Mutating an antibody Fv against the ribonuclease VapC

The starting design was an antibody Fv modelled against the ribonuclease VapC from Rhodobacterales. Residues are numbered sequentially along each chain, not by an antibody scheme.

Target: MIILDTNVLSEVQRPAPDPNVMAWLDAQEPGNLYVTAITAEELLFGAFILPTGDRKTRLVGTIEAMLQDDFAGRILPYDGAASLFYAMRVSRARERGVSIGHADGQIGAIVAAQQAASIATRDTAPFQAMGVGVINPWEYQP

Starting design: VH: QVQLVQSGAEVKKPGASVKVSCKAFGYNFTDYSIHWVRQAPGQGLEWVGWIIPSNGNTNYAQKFQGRVTMTRDTSISTAYMELSRLRSDDTAVYYCARKDLLGVRFAIWGQGTMVTVSS VL: DIQMTQSPSSVSASVGDRVTIACRASESEDSKLNWYQQRPGKAPQLLIYAAKRLQSGVPSRFSGSGSGTDFTLTINSLQPEDFATYYCQQYGFERLTFGGGTKLEIK

Structure prediction before any mutation:
Amino acid sequence: MIILDTNVLSEVQRPAPDPNVMAWLDAQEPGNLYVTAITAEELLFGAFILPTGDRKTRLVGTIEAMLQDDFAGRILPYDGAASLFYAMRVSRARERGVSIGHADGQIGAIVAAQQAASIATRDTAPFQAMGVGVINPWEYQP
Amino acid sequence: QVQLVQSGAEVKKPGASVKVSCKAFGYNFTDYSIHWVRQAPGQGLEWVGWIIPSNGNTNYAQKFQGRVTMTRDTSISTAYMELSRLRSDDTAVYYCARKDLLGVRFAIWGQGTMVTVSS
Amino acid sequence: DIQMTQSPSSVSASVGDRVTIACRASESEDSKLNWYQQRPGKAPQLLIYAAKRLQSGVPSRFSGSGSGTDFTLTINSLQPEDFATYYCQQYGFERLTFGGGTKLEIK
Repeated sequence: MIILDTNVLSEVQRPAPDPNVMAWLDAQEPGNLYVTAITAEELLFGAFILPTGDRKTRLVGTIEAMLQDDFAGRILPYDGAASLFYAMRVSRARERGVSIGHADGQIGAIVAAQQAASIATRDTAPFQAMGVGVINPWEYQP
Repeated sequence: QVQLVQSGAEVKKPGASVKVSCKAFGYNFTDYSIHWVRQAPGQGLEWVGWIIPSNGNTNYAQKFQGRVTMTRDTSISTAYMELSRLRSDDTAVYYCARKDLLGVRFAIWGQGTMVTVSS
Repeated sequence: DIQMTQSPSSVSASVGDRVTIACRASESEDSKLNWYQQRPGKAPQLLIYAAKRLQSGVPSRFSGSGSGTDFTLTINSLQPEDFATYYCQQYGFERLTFGGGTKLEIK
């Protein structure tokens, strides 16, 4: 199980995605790729705050289609188990003087709540501080 | 190797129905959506619709609404496209293609199925 | 749906020539444009995705450029196997459209 952070999904949507990210993604089994409800919220909210018009409608539709098609049945919730891991891992990082943003803490908590899961992200530091497995697709060499 | 193998050529009369099959090999069938694209003789490519094998959800191009039905059988890794009320202008090669994850691109195509509609 | 206009509809060229094929969308989209090659009697083959990225195994003589509404496929130093029909394809929410095609013929 590999959970994709928001920045991986955003990279793929760019006009010129990083070739290492694309090669890494092409090497993965799609059934092993997941996103969190937190990432889904971040993508949708970013689109919904755009001014009313065709661009907003298309972006909302694109994100909904990706979540419905590419991640059908593979959007992980923030639940009671994740909340326990959030409290334990974020408080221990705070004791070490490491500040973790709330959304990153929730994503990392969802990862920690899964058996044998890793997160794919460019921003590795908060997740390393939570003691979860981390993959940086920007550093992938085939 | 990853491939899509389609059913053989069909000859139909106007008003009949045709059902084309697309069998997937070399990958987990439920992990990728299957798109259908047709090409009339000497013409370009026309998108017909897609199906998500894991849940059976479909989306059809407006031109085909009410005449096309896409189904799948996950136990044999096979997608189906059925087109009803056939007309002569439905004569085409019908392709299935696998959509890549996180991109609307088609690197994997079936070999095509010729459907001829004539009286 | 987005309308895709390819030009020219056909072009005659010789081995070693440089050919440029244009694709124009009726609306600007954040969506990416793909290019396909289709040889007679064969299924289409993906050449270029996201306007300019080469699919694995595609020779470097193929290149794509453009953004917004105007896109180009360029073939440098044509080879005998490049004589085929080329299609652009743009996508967005519920908008998956192919261009009309450009037939590249040997002169």

CDR-H3 lay across a hydrophobic patch with an acidic rim. VH L102 rested against target L9, L25, M66, D70 and F71, and VH L101 against target P30, L33 and D70. Salt bridges joined VH K99 to target D69 and D70, VH R105 to target D26, and VL E27 to target R58. All structures and outcomes here were computed, not measured.

The first mutant changed N to K at VH position 28, in CDR-H1, where the asparagine had no stable contact with the target. With the lysine in place, predicted affinity was higher, and this became the parent sequence. The lysine found no partner either, although VH I52 now reached target A72 and VL R53 paired with target D26. Any benefit was probably indirect.

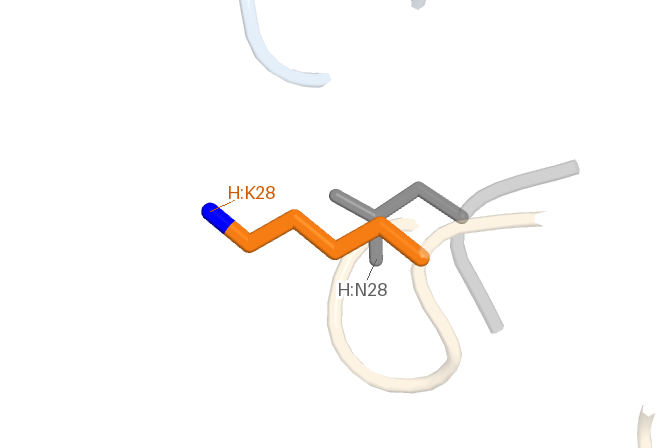
N to K at VH position 28, with the old side chain gray and the new one orange; target residues, blue in other close-ups, are too distant to appear. In every panel, a dashed line is a polar contact in that particular model; only those that persist from model to model count as bonds in the text.

R to I at VH position 105 removed the arginine that paired with target D26. Versus the parent sequence, the mutant was predicted to bind worse. It could not be placed reliably on the target, so the missing salt bridge was only a plausible cause.

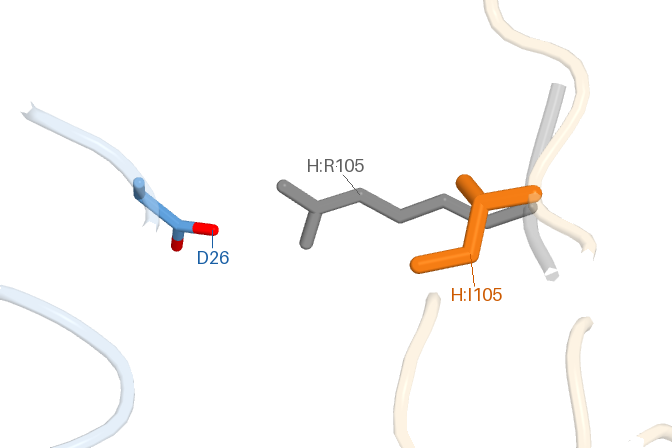
R to I at VH position 105, beside target D26.

E to L at VL position 94 replaced a CDR-L3 glutamate that had no lasting contact. The mutation was neutral for predicted binding and was not kept. The leucine met target A65, apparently too small a contact to matter.

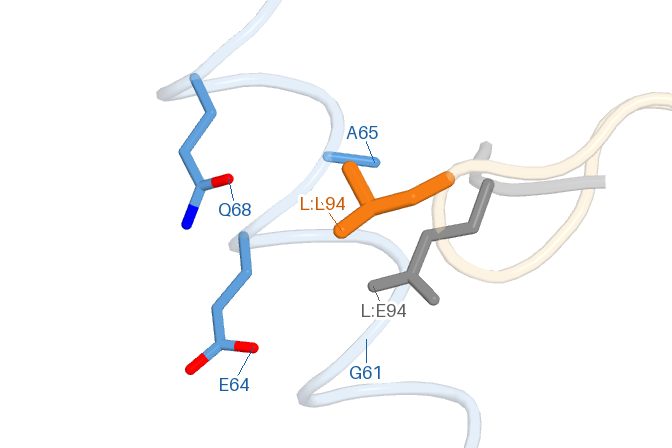
E to L at VL position 94, near target G61, E64, A65 and Q68.

I to N at VH position 52 altered a CDR-H2 residue lying against target Q68, D69 and A72. Predicted affinity was about unchanged, and the isoleucine stayed. The asparagine hydrogen-bonded to the backbone of target Q68, and VL E29 gained a salt bridge to target R58, while CDR-H3 lost some packing against target D69 and D70. These shifts may have cancelled out.

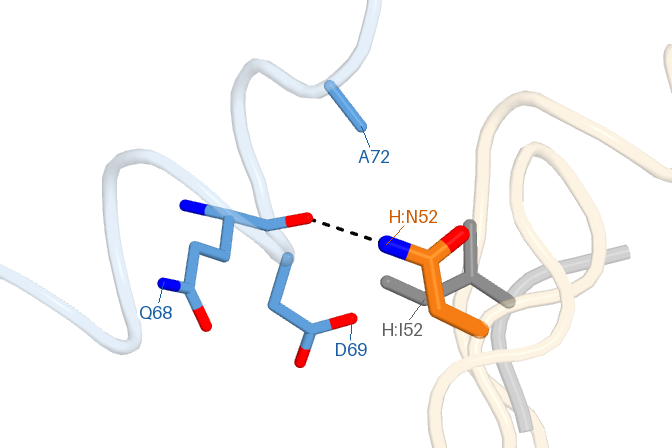
I to N at VH position 52, with target Q68, D69 and A72.

The next mutant combined S to G at VH position 33, L to G at VH position 101, L to F at VH position 102 and F to N at VL position 93. The serine had hydrogen-bonded to target D69, the leucines had covered the hydrophobic patch, and the phenylalanine had touched target T62. Against the parent sequence, modelled binding was far worse. No dependable pose emerged. Disruption at the patch was a reasonable suspect, but no single mutation could be blamed.

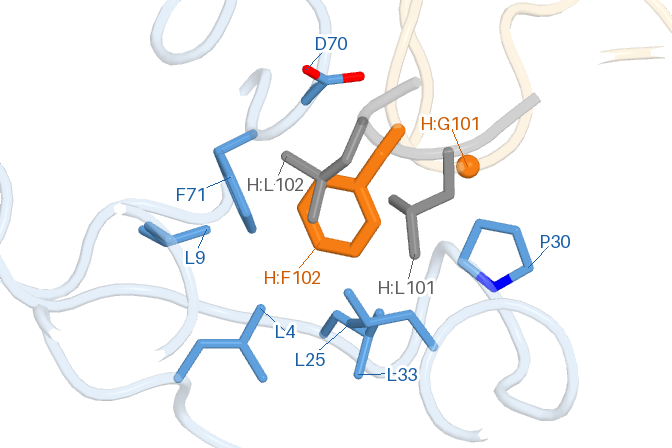
L to F at VH position 102 and L to G at VH position 101, with target L9, L25, P30, L33 and F71.

L to F at VH position 101 enlarged a side chain that touched target P30 and L33. This was a large improvement for predicted binding, and the mutant became the parent sequence. The ring held those contacts and also reached target D70 and F71. VH D31 regained a hydrogen bond to the backbone of target G31. Fuller coverage of the patch probably outweighed the contacts lost between VL and target D26, and between VH I52 and target A72.

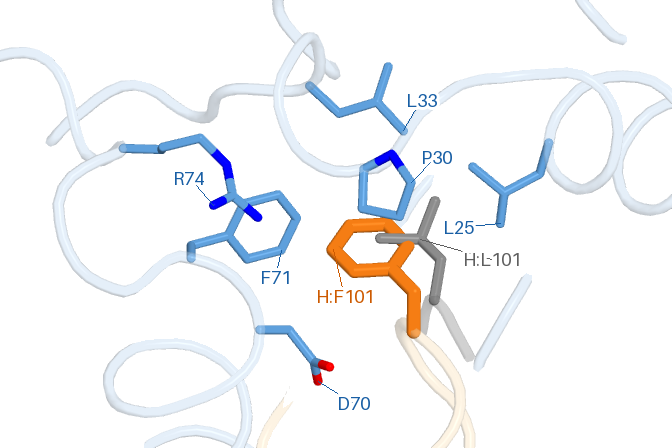
L to F at VH position 101, among target P30, L33, D70 and F71.

R to Q at VL position 53 replaced a CDR-L2 arginine that only grazed target P17 and M22. Once the glutamine was in the sequence, predicted affinity was lower. It made no persistent contact, while VH F101 added one with target L25. The contacts did not readily explain the decline.

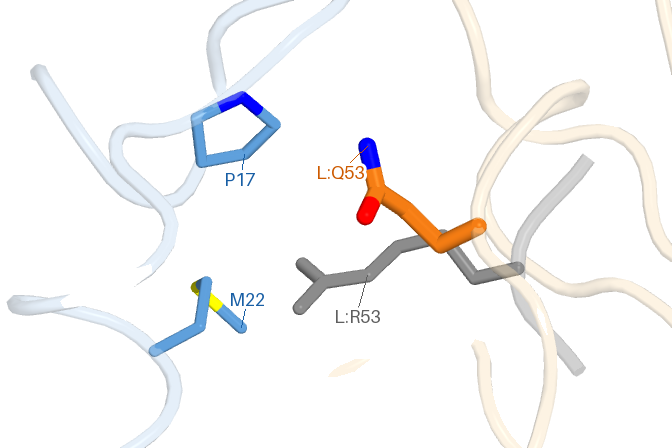
R to Q at VL position 53, near target P17 and M22.

D to E at VL position 30 lengthened a CDR-L1 side chain with no regular partner on the target. The mutant was predicted to bind about as well as the parent sequence and was set aside. The glutamate likewise stayed free and kept the same charge, which probably explained the tie.

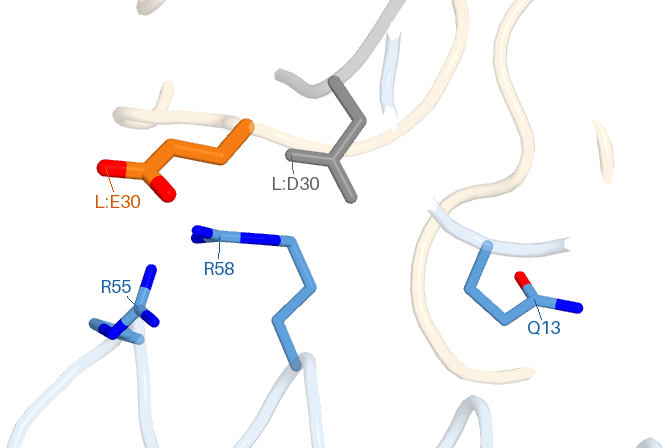
D to E at VL position 30, with target Q13, R55 and R58.

R to I at VL position 53 again removed the arginine brushing target P17 and M22. In the computation this was a neutral change, and it was not carried forward. The isoleucine had no stable contact. Positive charge thus seemed dispensable here, though the contacts did not show why isoleucine fared better than glutamine.

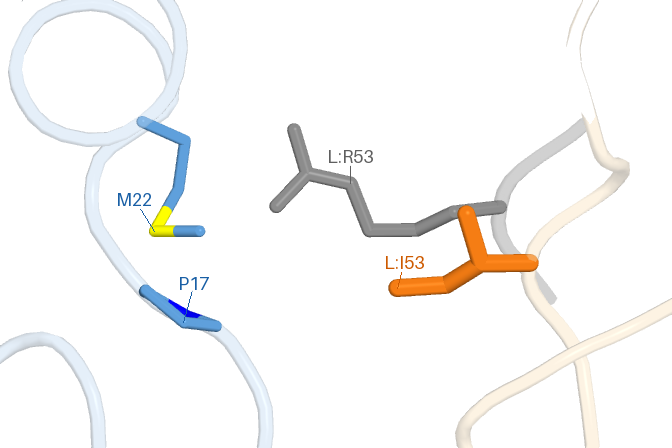
R to I at VL position 53, near target P17 and M22.

Another mutant joined I to H at VH position 52, L to Q at VH position 102, D to Y at VL position 30 and R to V at VL position 53. VH I52 had touched target Q68 and D69, VH L102 had filled the hydrophobic patch, and the VL residues had made little or no contact. With these mutations, predicted affinity was far lower.

The glutamine hydrogen-bonded to target D70 and still met L25, but lost L9, M66 and F71. The histidine contacted target D69 and A72, the tyrosine met target R58 and L59, and the valine stayed free. VH K99 lost its salt bridge to target D69, and VH D31 its hydrogen bond. A polar amide in the patch was a likely cost, although it was not tested alone.

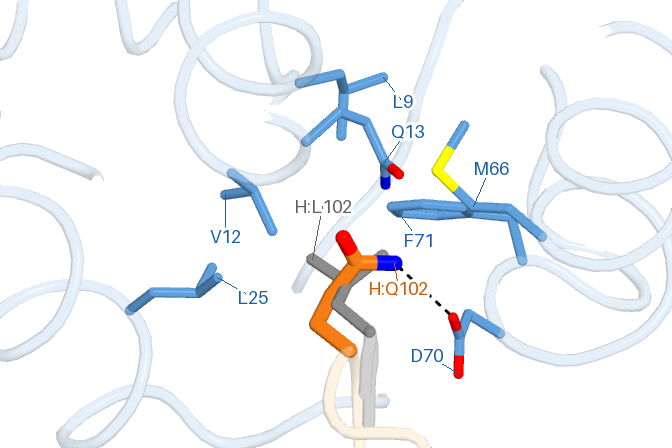
L to Q at VH position 102, among target L9, L25, M66, D70 and F71.

D to Y at VL position 30 was then made alone, replacing the unengaged aspartate. Versus the parent sequence, it was predicted to bind worse, even though the tyrosine lay against target R58. Since glutamate had been tolerated, a negative charge near that arginine may have been worth more than added packing.

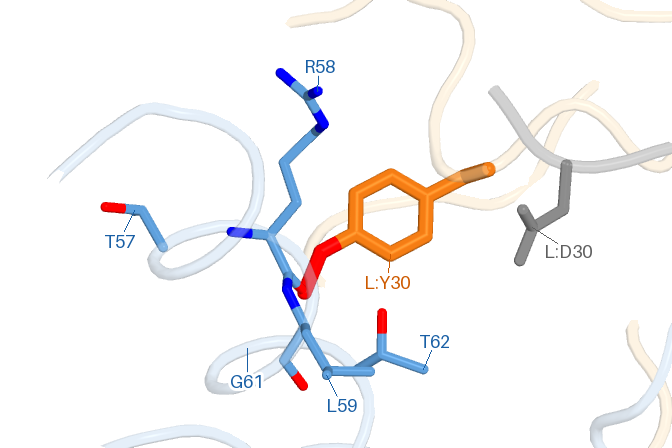
D to Y at VL position 30, with the old binder laid onto the new pose near target R58 and L59.

F to K at VH position 101 replaced the ring covering target P30, L33, D70 and F71. This was a large setback for predicted binding. The lysine hydrogen-bonded to the backbone of target D70 but lost L33 and F71, and its charge sat close to target R74. Lost hydrophobic contact and repulsion probably outweighed a new salt bridge between VH D31 and that arginine.

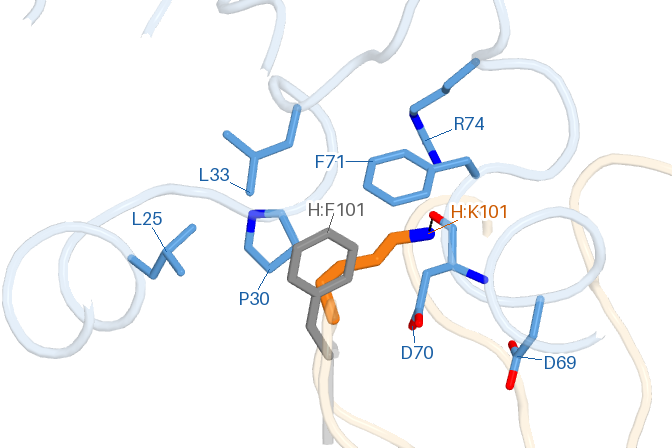
F to K at VH position 101, with target P30, L33, D70, F71 and R74.

The next combination was D to Q at VH position 100 with, in VL, K to S at position 52, R to M at position 53 and F to D at position 93. The old aspartate had skimmed target D70, the lysine had no stable contact, the arginine had grazed target P17 and M22, and the phenylalanine had rested on target G61. With all four in place, predicted affinity was higher, and this became the parent sequence.

VL M53 settled against target P17 and P19, and VL S52 lightly touched target P15 and A16. VH Q100 still skimmed target D70, VL D93 had no partner, and VH L102 extended to target V12. Methionine plausibly suited the nonpolar proline rings, but the gain could be assigned only to the whole set.

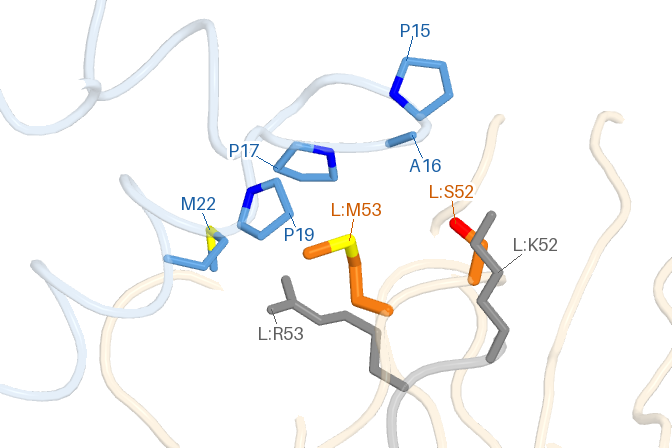
R to M at VL position 53 and K to S at VL position 52, beside target P15, A16, P17, P19 and M22.

D to V at VH position 31 removed an aspartate that touched target P30 and hydrogen-bonded to the backbone of target G31, close to the like charge of target E29. Compared with the parent sequence, computed binding was worse. The valine lay against target P30 and G31 without the hydrogen bond, and VL M53 lost target P17. That bond may have mattered more than relief from repulsion.

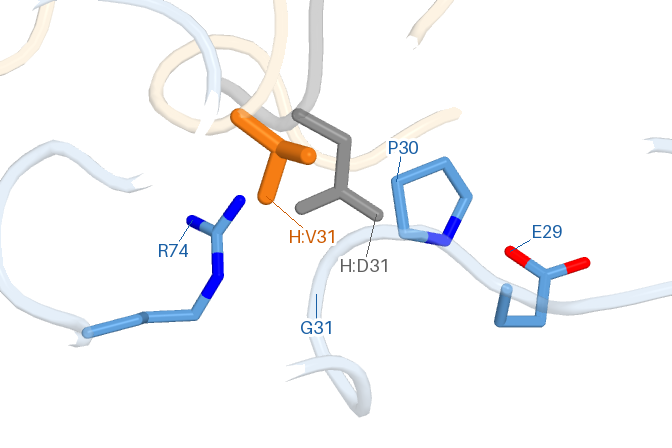
D to V at VH position 31, with target E29, P30, G31 and R74.

A further mutant carried D to M at VH position 31, I to N at VH position 52, L to Y at VH position 102 and E to N at VL position 27. In that order, the old residues had engaged target P30 and G31, D69, the hydrophobic patch, and R58. Together the mutations were a large setback for predicted binding.

The tyrosine reached target L4 but lost L9, M66 and the backbone hydrogen bond to D70. VH M31 made only glancing contact, VH N52 hydrogen-bonded to target D69, and VL N27 touched target R58 without a salt bridge. Poor fit in the patch and lost polar contacts could both have contributed.

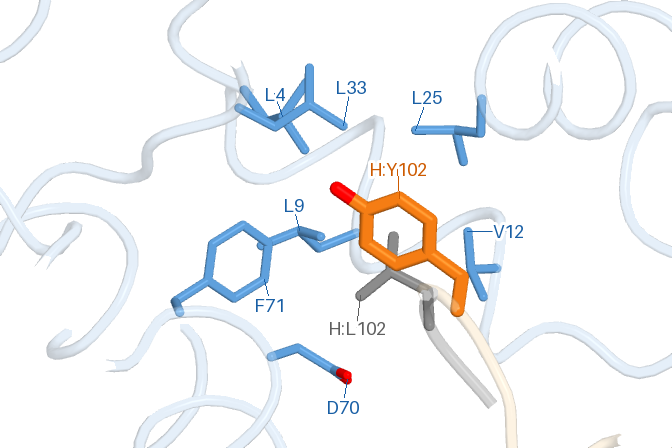
L to Y at VH position 102, among target L4, L9, V12, L25, D70 and F71.

The best design carried VH K28, Q100 and F101 with VL S52, M53 and D93. It was predicted to bind far better than the start, with a confidently modelled interface.

Best design: VH: QVQLVQSGAEVKKPGASVKVSCKAFGYKFTDYSIHWVRQAPGQGLEWVGWIIPSNGNTNYAQKFQGRVTMTRDTSISTAYMELSRLRSDDTAVYYCARKQFLGVRFAIWGQGTMVTVSS VL: DIQMTQSPSSVSASVGDRVTIACRASESEDSKLNWYQQRPGKAPQLLIYAASMLQSGVPSRFSGSGSGTDFTLTINSLQPEDFATYYCQQYGDERLTFGGGTKLEIK

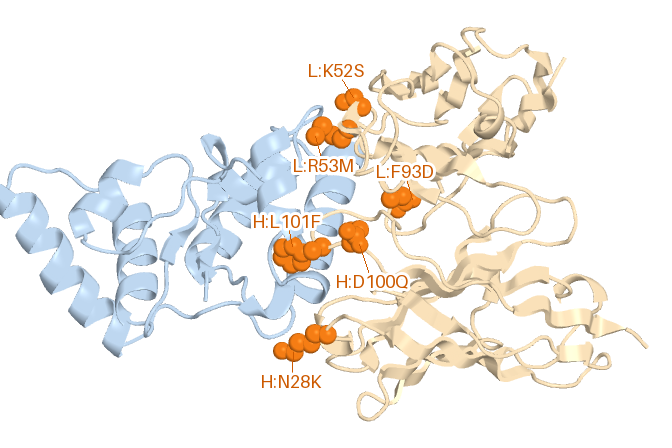
The whole final complex, with the target pale blue, the binder pale orange and side chains that differ from the start as orange spheres.

Overall, the predictions favored a hydrophobic CDR-H3 tip on the target patch around L25, L33, M66 and F71. At VH position 101, phenylalanine far outranked both leucine and lysine. At VH position 102 they favored keeping leucine, although its replacements were tested only in combinations.

Around that core, the favored design matched the target's charges, with VH K99 against D69 and D70, VH R105 against D26, and VL E27 against R58. It also kept a hydrogen-bonding aspartate at VH position 31 and an acidic residue at VL position 30, and set VL M53 against the target's prolines. The changes to avoid, by these predictions, were charged or polar side chains at the hydrophobic tip, hydrophobic replacements for VH R105 or D31, tyrosine at VL position 30 and glutamine at VL position 53.